Editing an antibody against a Rickettsia transcriptional regulator

The target is a helix-turn-helix transcriptional regulator from Rickettsia.

Target sequence: MNESREHVEKLASKRLKQRRIALGLSQKDLGKVTEISTQQIQKYEEGLSKIPVSRLYVFAKILNTPLKYFIDSSEKTEKEIEIEYLFKEPKNKAKAVAEEDEKYKGRDDS

Starting antibody Fv, with heavy and light chains each numbered sequentially: VH: EVQLVESGGGLVQPGGSLRLSCAASGFTLSRYGAHWVRQAPGKGLEWVASIHLVINWKSYADSVKGRFTISADTSKNTAYLQMNSLRAEDTAVYYCARDLPSGSGRSRIFYFGYWGQGTLVTVSS VL: DIQMTQSPSSLSASVGDRVTITCRASQSIGNDLAWYQQKPGSAPSLLIYSASSLQSGVPSRFSGSRSGTDFTLTISSLQPEDFATYYCQQTVSSSSFTFGQGTKVEIK

Co-folded model of the target and the binder:
Amino acid sequence: MNESREHVEKLASKRLKQRRIALGLSQKDLGKVTEISTQQIQKYEEGLSKIPVSRLYVFAKILNTPLKYFIDSSEKTEKEIEIEYLFKEPKNKAKAVAEEDEKYKGRDDS
Amino acid sequence: EVQLVESGGGLVQPGGSLRLSCAASGFTLSRYGAHWVRQAPGKGLEWVASIHLVINWKSYADSVKGRFTISADTSKNTAYLQMNSLRAEDTAVYYCARDLPSGSGRSRIFYFGYWGQGTLVTVSS
Amino acid sequence: DIQMTQSPSSLSASVGDRVTITCRASQSIGNDLAWYQQKPGSAPSLLIYSASSLQSGVPSRFSGSRSGTDFTLTISSLQPEDFATYYCQQTVSSSSFTFGQGTKVEIK
Repeated sequence: MNESREHVEKLASKRLKQRRIALGLSQKDLGKVTEISTQQIQKYEEGLSKIPVSRLYVFAKILNTPLKYFIDSSEKTEKEIEIEYLFKEPKNKAKAVAEEDEKYKGRDDS
Repeated sequence: EVQLVESGGGLVQPGGSLRLSCAASGFTLSRYGAHWVRQAPGKGLEWVASIHLVINWKSYADSVKGRFTISADTSKNTAYLQMNSLRAEDTAVYYCARDLPSGSGRSRIFYFGYWGQGTLVTVSS
Repeated sequence: DIQMTQSPSSLSASVGDRVTITCRASQSIGNDLAWYQQKPGSAPSLLIYSASSLQSGVPSRFSGSRSGTDFTLTISSLQPEDFATYYCQQTVSSSSFTFGQGTKVEIK
């Protein structure tokens, strides 16, 4: 029981980080929109602090992501998990990735 | 070239409604926040509402909460401000703004780096 | 809400003067502070983000600094085009993005 809980907590931390990065948010950006300190976001993502279920719910809502994405402990690959929970609007995903690549060419840093 | 063009301002009676539009060009709204800031004649800047289009996030100033609704249509690259139950104190130039780009290790969300030229809303009998 | 108090409300200065505008936050906001310039009849423009980072295209005579909850915008040598109203804005709270009331800079 404790081992299963620890596994799910580690998955939640990992998937919070993955989803944040996929949406182009810094840890500080996520903290601003959730009203959580950047340091606490970092602790959550590194697995140094347990994410309370109430905060995981807030992350799910704000990141427009099903709660199950963060905690699904099935034996699926991470790609299979993404397909199951995240690719309901594939053109928006592709568009967000293209904009991220264009931004890193430095045009909007000014 | 980044551009934001506001439209939909005009004269309206108290209790009336208007919808403002903010048409974006030179970038795709889906990776940025869109923001409305107003300025009453001869007064300072007042933040009104914000939306972040990649995530399910909106925020409103207390002065407009329950009366104004921010939204966006990514297929039209346009943000909107629906203003209901308008009052004389809502009279202002309404600006649309976009934040700076953000990336890992650097937060520039909610720094309004690009602004439209504004649209005037006058609420008067 | 976080209150942002600017001082002075207005000032008169000559071309070449060093101008200092102060903004105080009612609570700690870290470096989550922006400075905007607004010329008459125009939209605001971003000068400084993250308390001290200069926006691209902004002349190096502009600088920002922080001491605790006190933030300072400095113009090292005022130019004729710097006549404007300057606003600070806190960017820490996603439930409000409070502006200071503004500081009008006029030529003497």

All structures and binding effects here are computed, and none has been measured.

Q: Heavy R106, in CDR-H3, only grazes target S26. Is R to M at position 106 predicted to improve binding?

A: No, it is roughly neutral, so the starting design remains the reference, the best so far. M106 makes no lasting contact, and heavy W57 loses a hydrogen bond to the backbone of target V33. The arginine seems to contribute little.

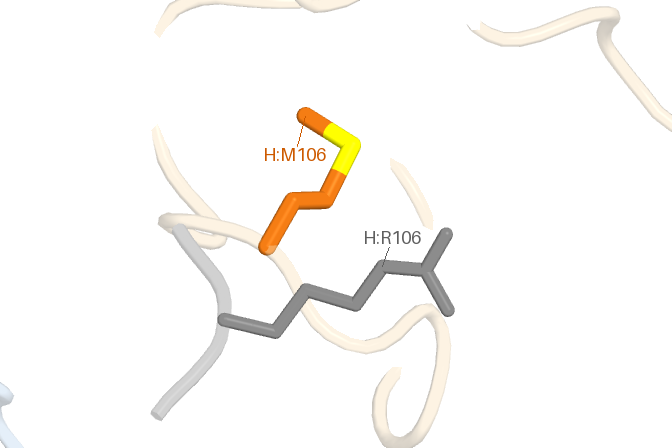
Heavy R to M at position 106, with the old binder overlaid on the new pose and no target residue near enough to draw; close-ups show old side chains in gray, new ones in orange and target residues in blue. Only one of the repeated predictions is pictured each time, with dashes for its possible hydrogen bonds; the text counts only contacts that most of the models share.

Q: Heavy W57, in CDR-H2, packs against target V33 and hydrogen bonds to its backbone. Does W to R at position 57 gain or lose predicted affinity?

A: It loses a great deal, and no reliable pose emerges. Arginine can donate hydrogen bonds too, so the missing ingredient is probably the broad ring covering the valine.

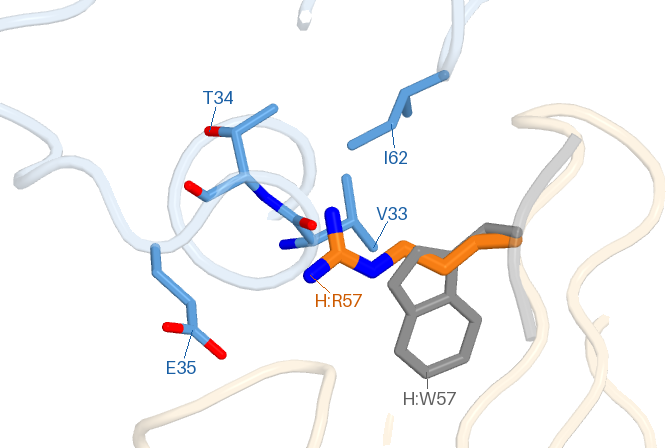
Heavy W to R at position 57, overlaid on the reference pose near target V33, T34, E35 and I62.

Q: Light S94, in CDR-L3, hydrogen bonds to target E35 and the backbone of target K32. Is modelled complex formation favoured or disfavoured by S to W at position 94?

A: Disfavoured, and the variant's placement is uncertain. Tryptophan removes the hydroxyl and probably crowds a spot suited to a small polar group.

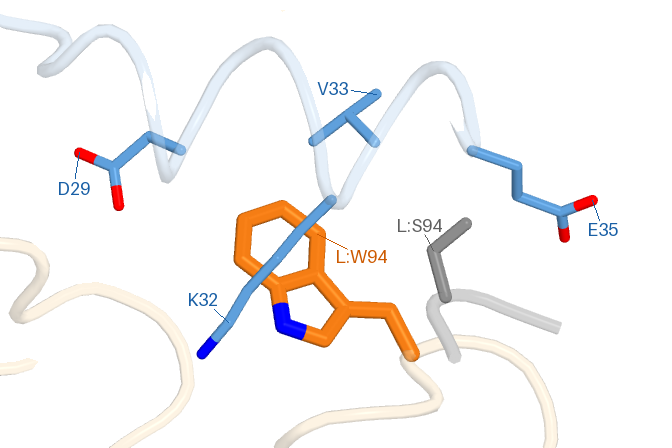
Light S to W at position 94, beside target D29, K32, V33 and E35.

Q: The next variant makes heavy edits R to N at position 31, S to K at position 102 and I to L at position 109. R31, in CDR-H1, has no stable contact, while in CDR-H3, S102 hydrogen bonds to target D29 and I109 packs against it. Is this a predicted downgrade?

A: No, it is a large upgrade and becomes the reference. In a shifted pose, heavy L109 still packs against target D29 and adds backbone hydrogen bonds to target D29 and K32, while heavy S107 gains a hydrogen bond to K32. Heavy N31 stays uninvolved, and heavy K102 merely brushes target D108. CDR-H3 may sit better against the helix, but no single edit can take the credit.

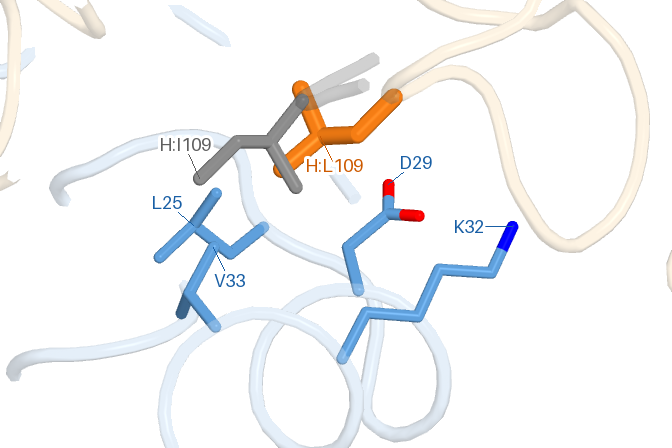
Heavy I to L at position 109, beside target L25, D29, K32 and V33.

Q: Heavy N31 has no lasting contact, heavy S107 packs against target K28 and hydrogen bonds to target D29 and K32, and light D32 forms a salt bridge with K28. Do heavy N to Y at position 31, heavy S to L at position 107 and light D to W at position 32 do anything to predicted binding?

A: Yes, they weaken it sharply, leaving no trustworthy pose. Replacing a hydroxyl and a carboxylate with greasy groups plausibly deprives the charged helix of partners, though the edits cannot be separated.

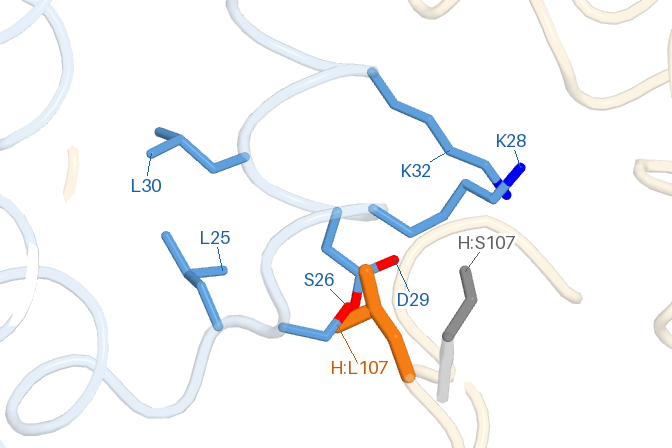
Heavy S to L at position 107, overlaid on the reference pose near target K28, D29 and K32.

Q: Heavy V54 rests against target L23, heavy I55 against target V33, I62 and L63, and light T91 hydrogen bonds to target K32. Are heavy V to Y at position 54, heavy I to R at position 55 and light T to Q at position 91 predicted to improve binding?

A: No, they make it much worse, and the model cannot settle on a pose. A charge in the hydrophobic patch is one suspect, but the other enlarged side chains could also matter.

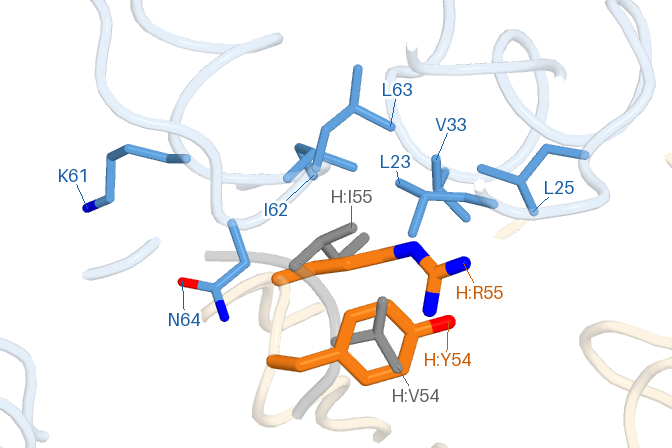
Heavy V to Y at position 54 and I to R at position 55, near target L23, V33, I62 and L63.

Q: Heavy S30 has no stable contact, heavy V54 touches target L23, and the backbone of heavy R106 now hydrogen bonds to target S26. Does predicted affinity rise or fall with heavy S to E at position 30, V to L at position 54 and R to D at position 106?

A: Neither; it is about conserved, and the reference stays. The pose shifts, heavy E30 stays uninvolved, and heavy L54 keeps the L23 contact. Heavy D106 retains the backbone bond and adds a salt bridge to target K28, while heavy L109 reaches target L25. These extra contacts bring no net gain, perhaps because exposed salt bridges compete with water.

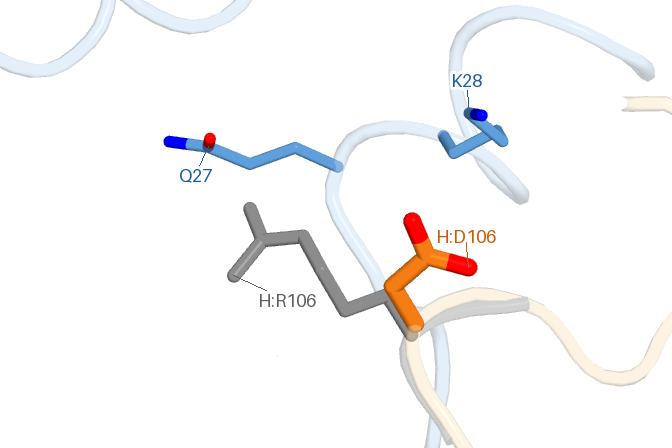
Heavy R to D at position 106, beside target Q27 and K28.

Q: Light T91, in CDR-L3, hydrogen bonds to target K32 through its backbone and side chain. Does T to R at position 91 favour or disfavour the modelled complex?

A: It strongly disfavours it, and no dependable pose is found. A long, positive side chain probably crowds and repels the lysine that threonine accommodates.

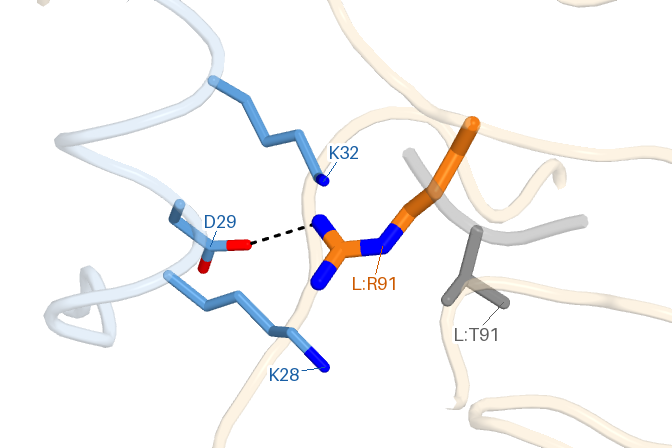
Light T to R at position 91, beside target K28, D29 and K32.

Q: Heavy I55 nestles among target V33, I62 and L63. Should I to K at position 55 be considered a predicted downgrade?

A: Yes, a large one, with no convincing placement. Burying a charge among these hydrophobic residues is likely costly, which also fits the earlier variant with arginine here.

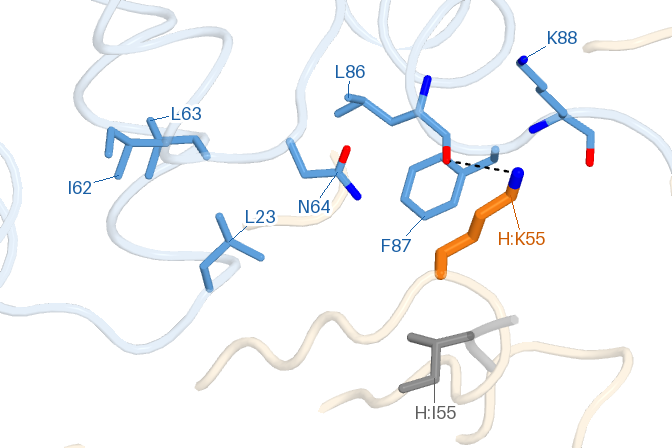
Heavy I to K at position 55, with target L23, I62, L63 and N64.

Q: Heavy S30 and L53 make no lasting contacts, while heavy F110 lies against target K32 and V33. Do heavy S to I at position 30, L to I at position 53 and F to Y at position 110 affect predicted binding?

A: Yes, they weaken it greatly. Neither isoleucine engages, and in a shifted pose heavy Y110 keeps target K32 but loses V33. Heavy N56 loses its backbone-directed bond to target K61 and its packing on target I62, and light S94 loses its bond to K32. The added hydroxyl may fit poorly, though the isoleucines could also reshape their loops.

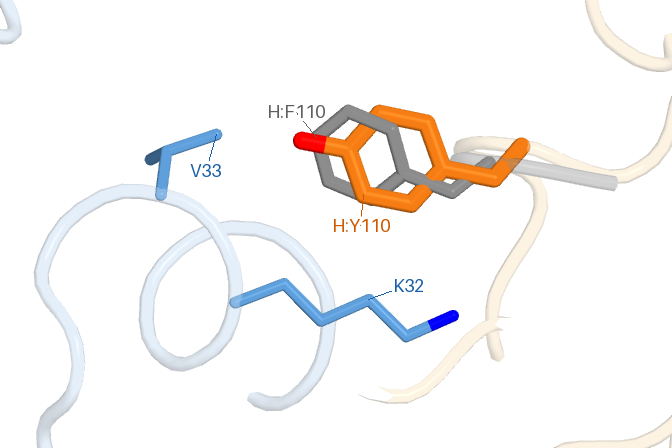
Heavy F to Y at position 110, beside target K32 and V33.

Q: Heavy S30 and light S93 have no stable contacts, while light D32, in CDR-L1, packs and pairs with target K28. Are heavy S to I at position 30, light D to N at position 32 and light S to R at position 93 expected to improve binding?

A: No, they make it far worse, and the pose is unresolved. Removing a negative charge and adding a positive one near the target's lysines may be responsible. Heavy I30, shared with the previous variant, cannot be excluded.

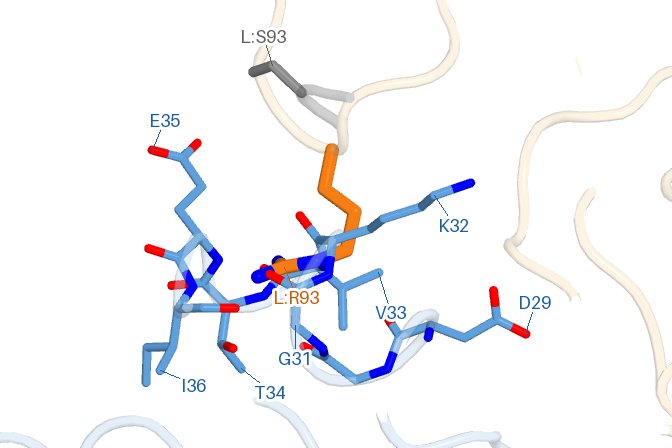
Light S to R at position 93, overlaid on the reference pose near target K32, V33, T34 and E35.

Q: Heavy K102 skims target D108, heavy S107 engages target K28, D29 and K32, and heavy F110 covers target K32 and V33. Is predicted affinity gained or lost with heavy K to S at position 102, S to Y at position 107 and F to N at position 110?

A: Much is lost, and no credible pose remains. Serine at 102 is compatible with the starting pose, so suspicion falls more on bulk at 107 and the missing ring at 110.

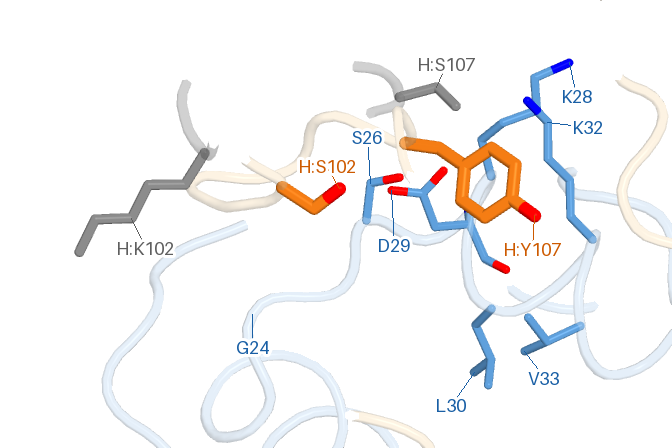
Heavy K to S at position 102 and S to Y at position 107, overlaid on the reference pose near target K28, D29, K32 and V33.

Q: Heavy R108, in CDR-H3, hydrogen bonds to the backbone of target G24 and, through its own backbone, to target D29. Is the modelled complex favoured or disfavoured by R to N at position 108?

A: Favoured, and this variant becomes the reference. The pose shifts, and heavy N108 keeps the D29 bond but loses the G24 one. The contacts do not explain the gain; a shorter, neutral side chain may simply be easier to accommodate.

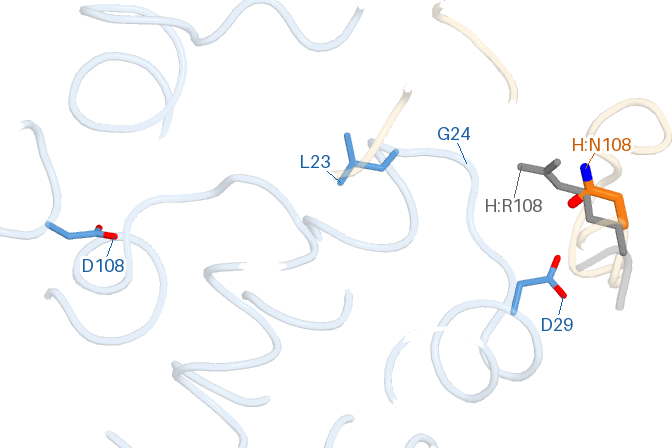
Heavy R to N at position 108, with target L23, G24, D29 and D108.

Q: Heavy G105 lightly touches target S26, heavy L109 packs against target D29 with backbone bonds to D29 and K32, and light S95 grazes target E35. Are heavy G to V at position 105, heavy L to W at position 109 and light S to R at position 95 a predicted downgrade?

A: Yes, a large one. The pose moves, heavy W109 packs against target L25, D29 and V33, light R95 forms a salt bridge with target E35, and heavy K102 reaches target G24. However, heavy V105 makes no contact, the backbone bonds at 109 disappear, and light D32 stops packing against target K28. The new contacts may not repay the disturbed fit of CDR-H3.

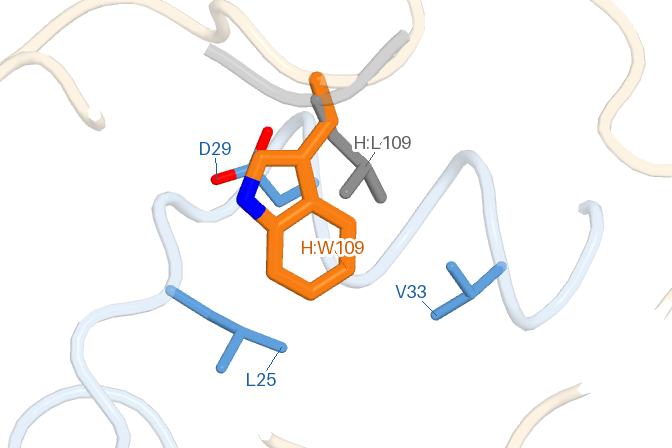
Heavy L to W at position 109, beside target L25, D29 and V33.

Q: Light Q55, in CDR-L2, has no stable target contact. Does Q to Y at position 55 do anything to predicted binding?

A: Not really, and the reference stays. Although the pose shifts, tyrosine makes no lasting contact either, suggesting that this position lies outside the interface.

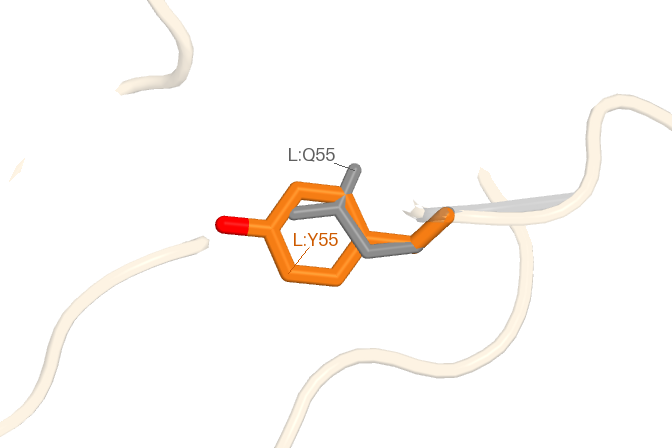
Light Q to Y at position 55, with the old binder overlaid on the new pose and no target residue near enough to draw.

The best design carries four heavy edits: R to N at position 31, S to K at position 102, R to N at position 108 and I to L at position 109. It is predicted to bind far better than the start, with moderate confidence in its interface.

Final sequence: VH: EVQLVESGGGLVQPGGSLRLSCAASGFTLSNYGAHWVRQAPGKGLEWVASIHLVINWKSYADSVKGRFTISADTSKNTAYLQMNSLRAEDTAVYYCARDLPKGSGRSNLFYFGYWGQGTLVTVSS VL: DIQMTQSPSSLSASVGDRVTITCRASQSIGNDLAWYQQKPGSAPSLLIYSASSLQSGVPSRFSGSRSGTDFTLTISSLQPEDFATYYCQQTVSSSSFTFGQGTKVEIK

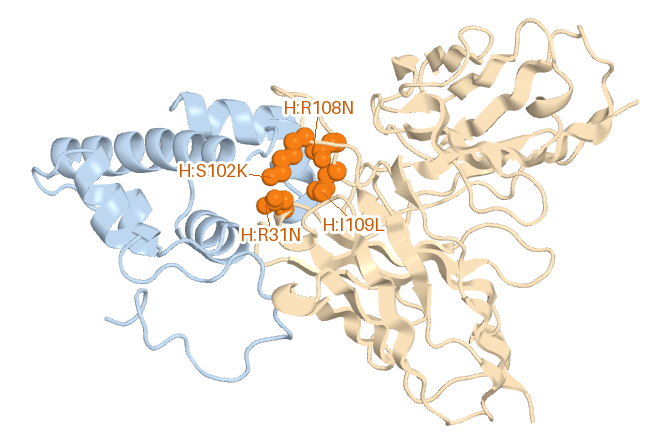
The final complex, with the target pale blue, the binder pale orange and side chains that differ from the start as orange spheres.

The predictions favour hydrophobic cover for target L23, V33, I62 and L63: valine or leucine at heavy 54, isoleucine at heavy 55, tryptophan at heavy 57 and phenylalanine at heavy 110. Alongside them, heavy N56 hydrogen bonds to the backbone of target K61 and I62.

For target K28, D29 and K32, they favour compact polar partners: heavy S107, light T91, light S94 and the acidic light D32. Heavy N108 and L109 supply backbone hydrogen bonds to the same helix. Support for several of these preferences comes only from combined edits.

The models argue against positive charge at heavy 55, heavy 57 and light 91, and against bulk at light 94 and possibly heavy 107 and 109. Heavy 106 and light 55 appear tolerant. Preserving the close fit against the target's helix seems to matter more than adding salt bridges around its edge.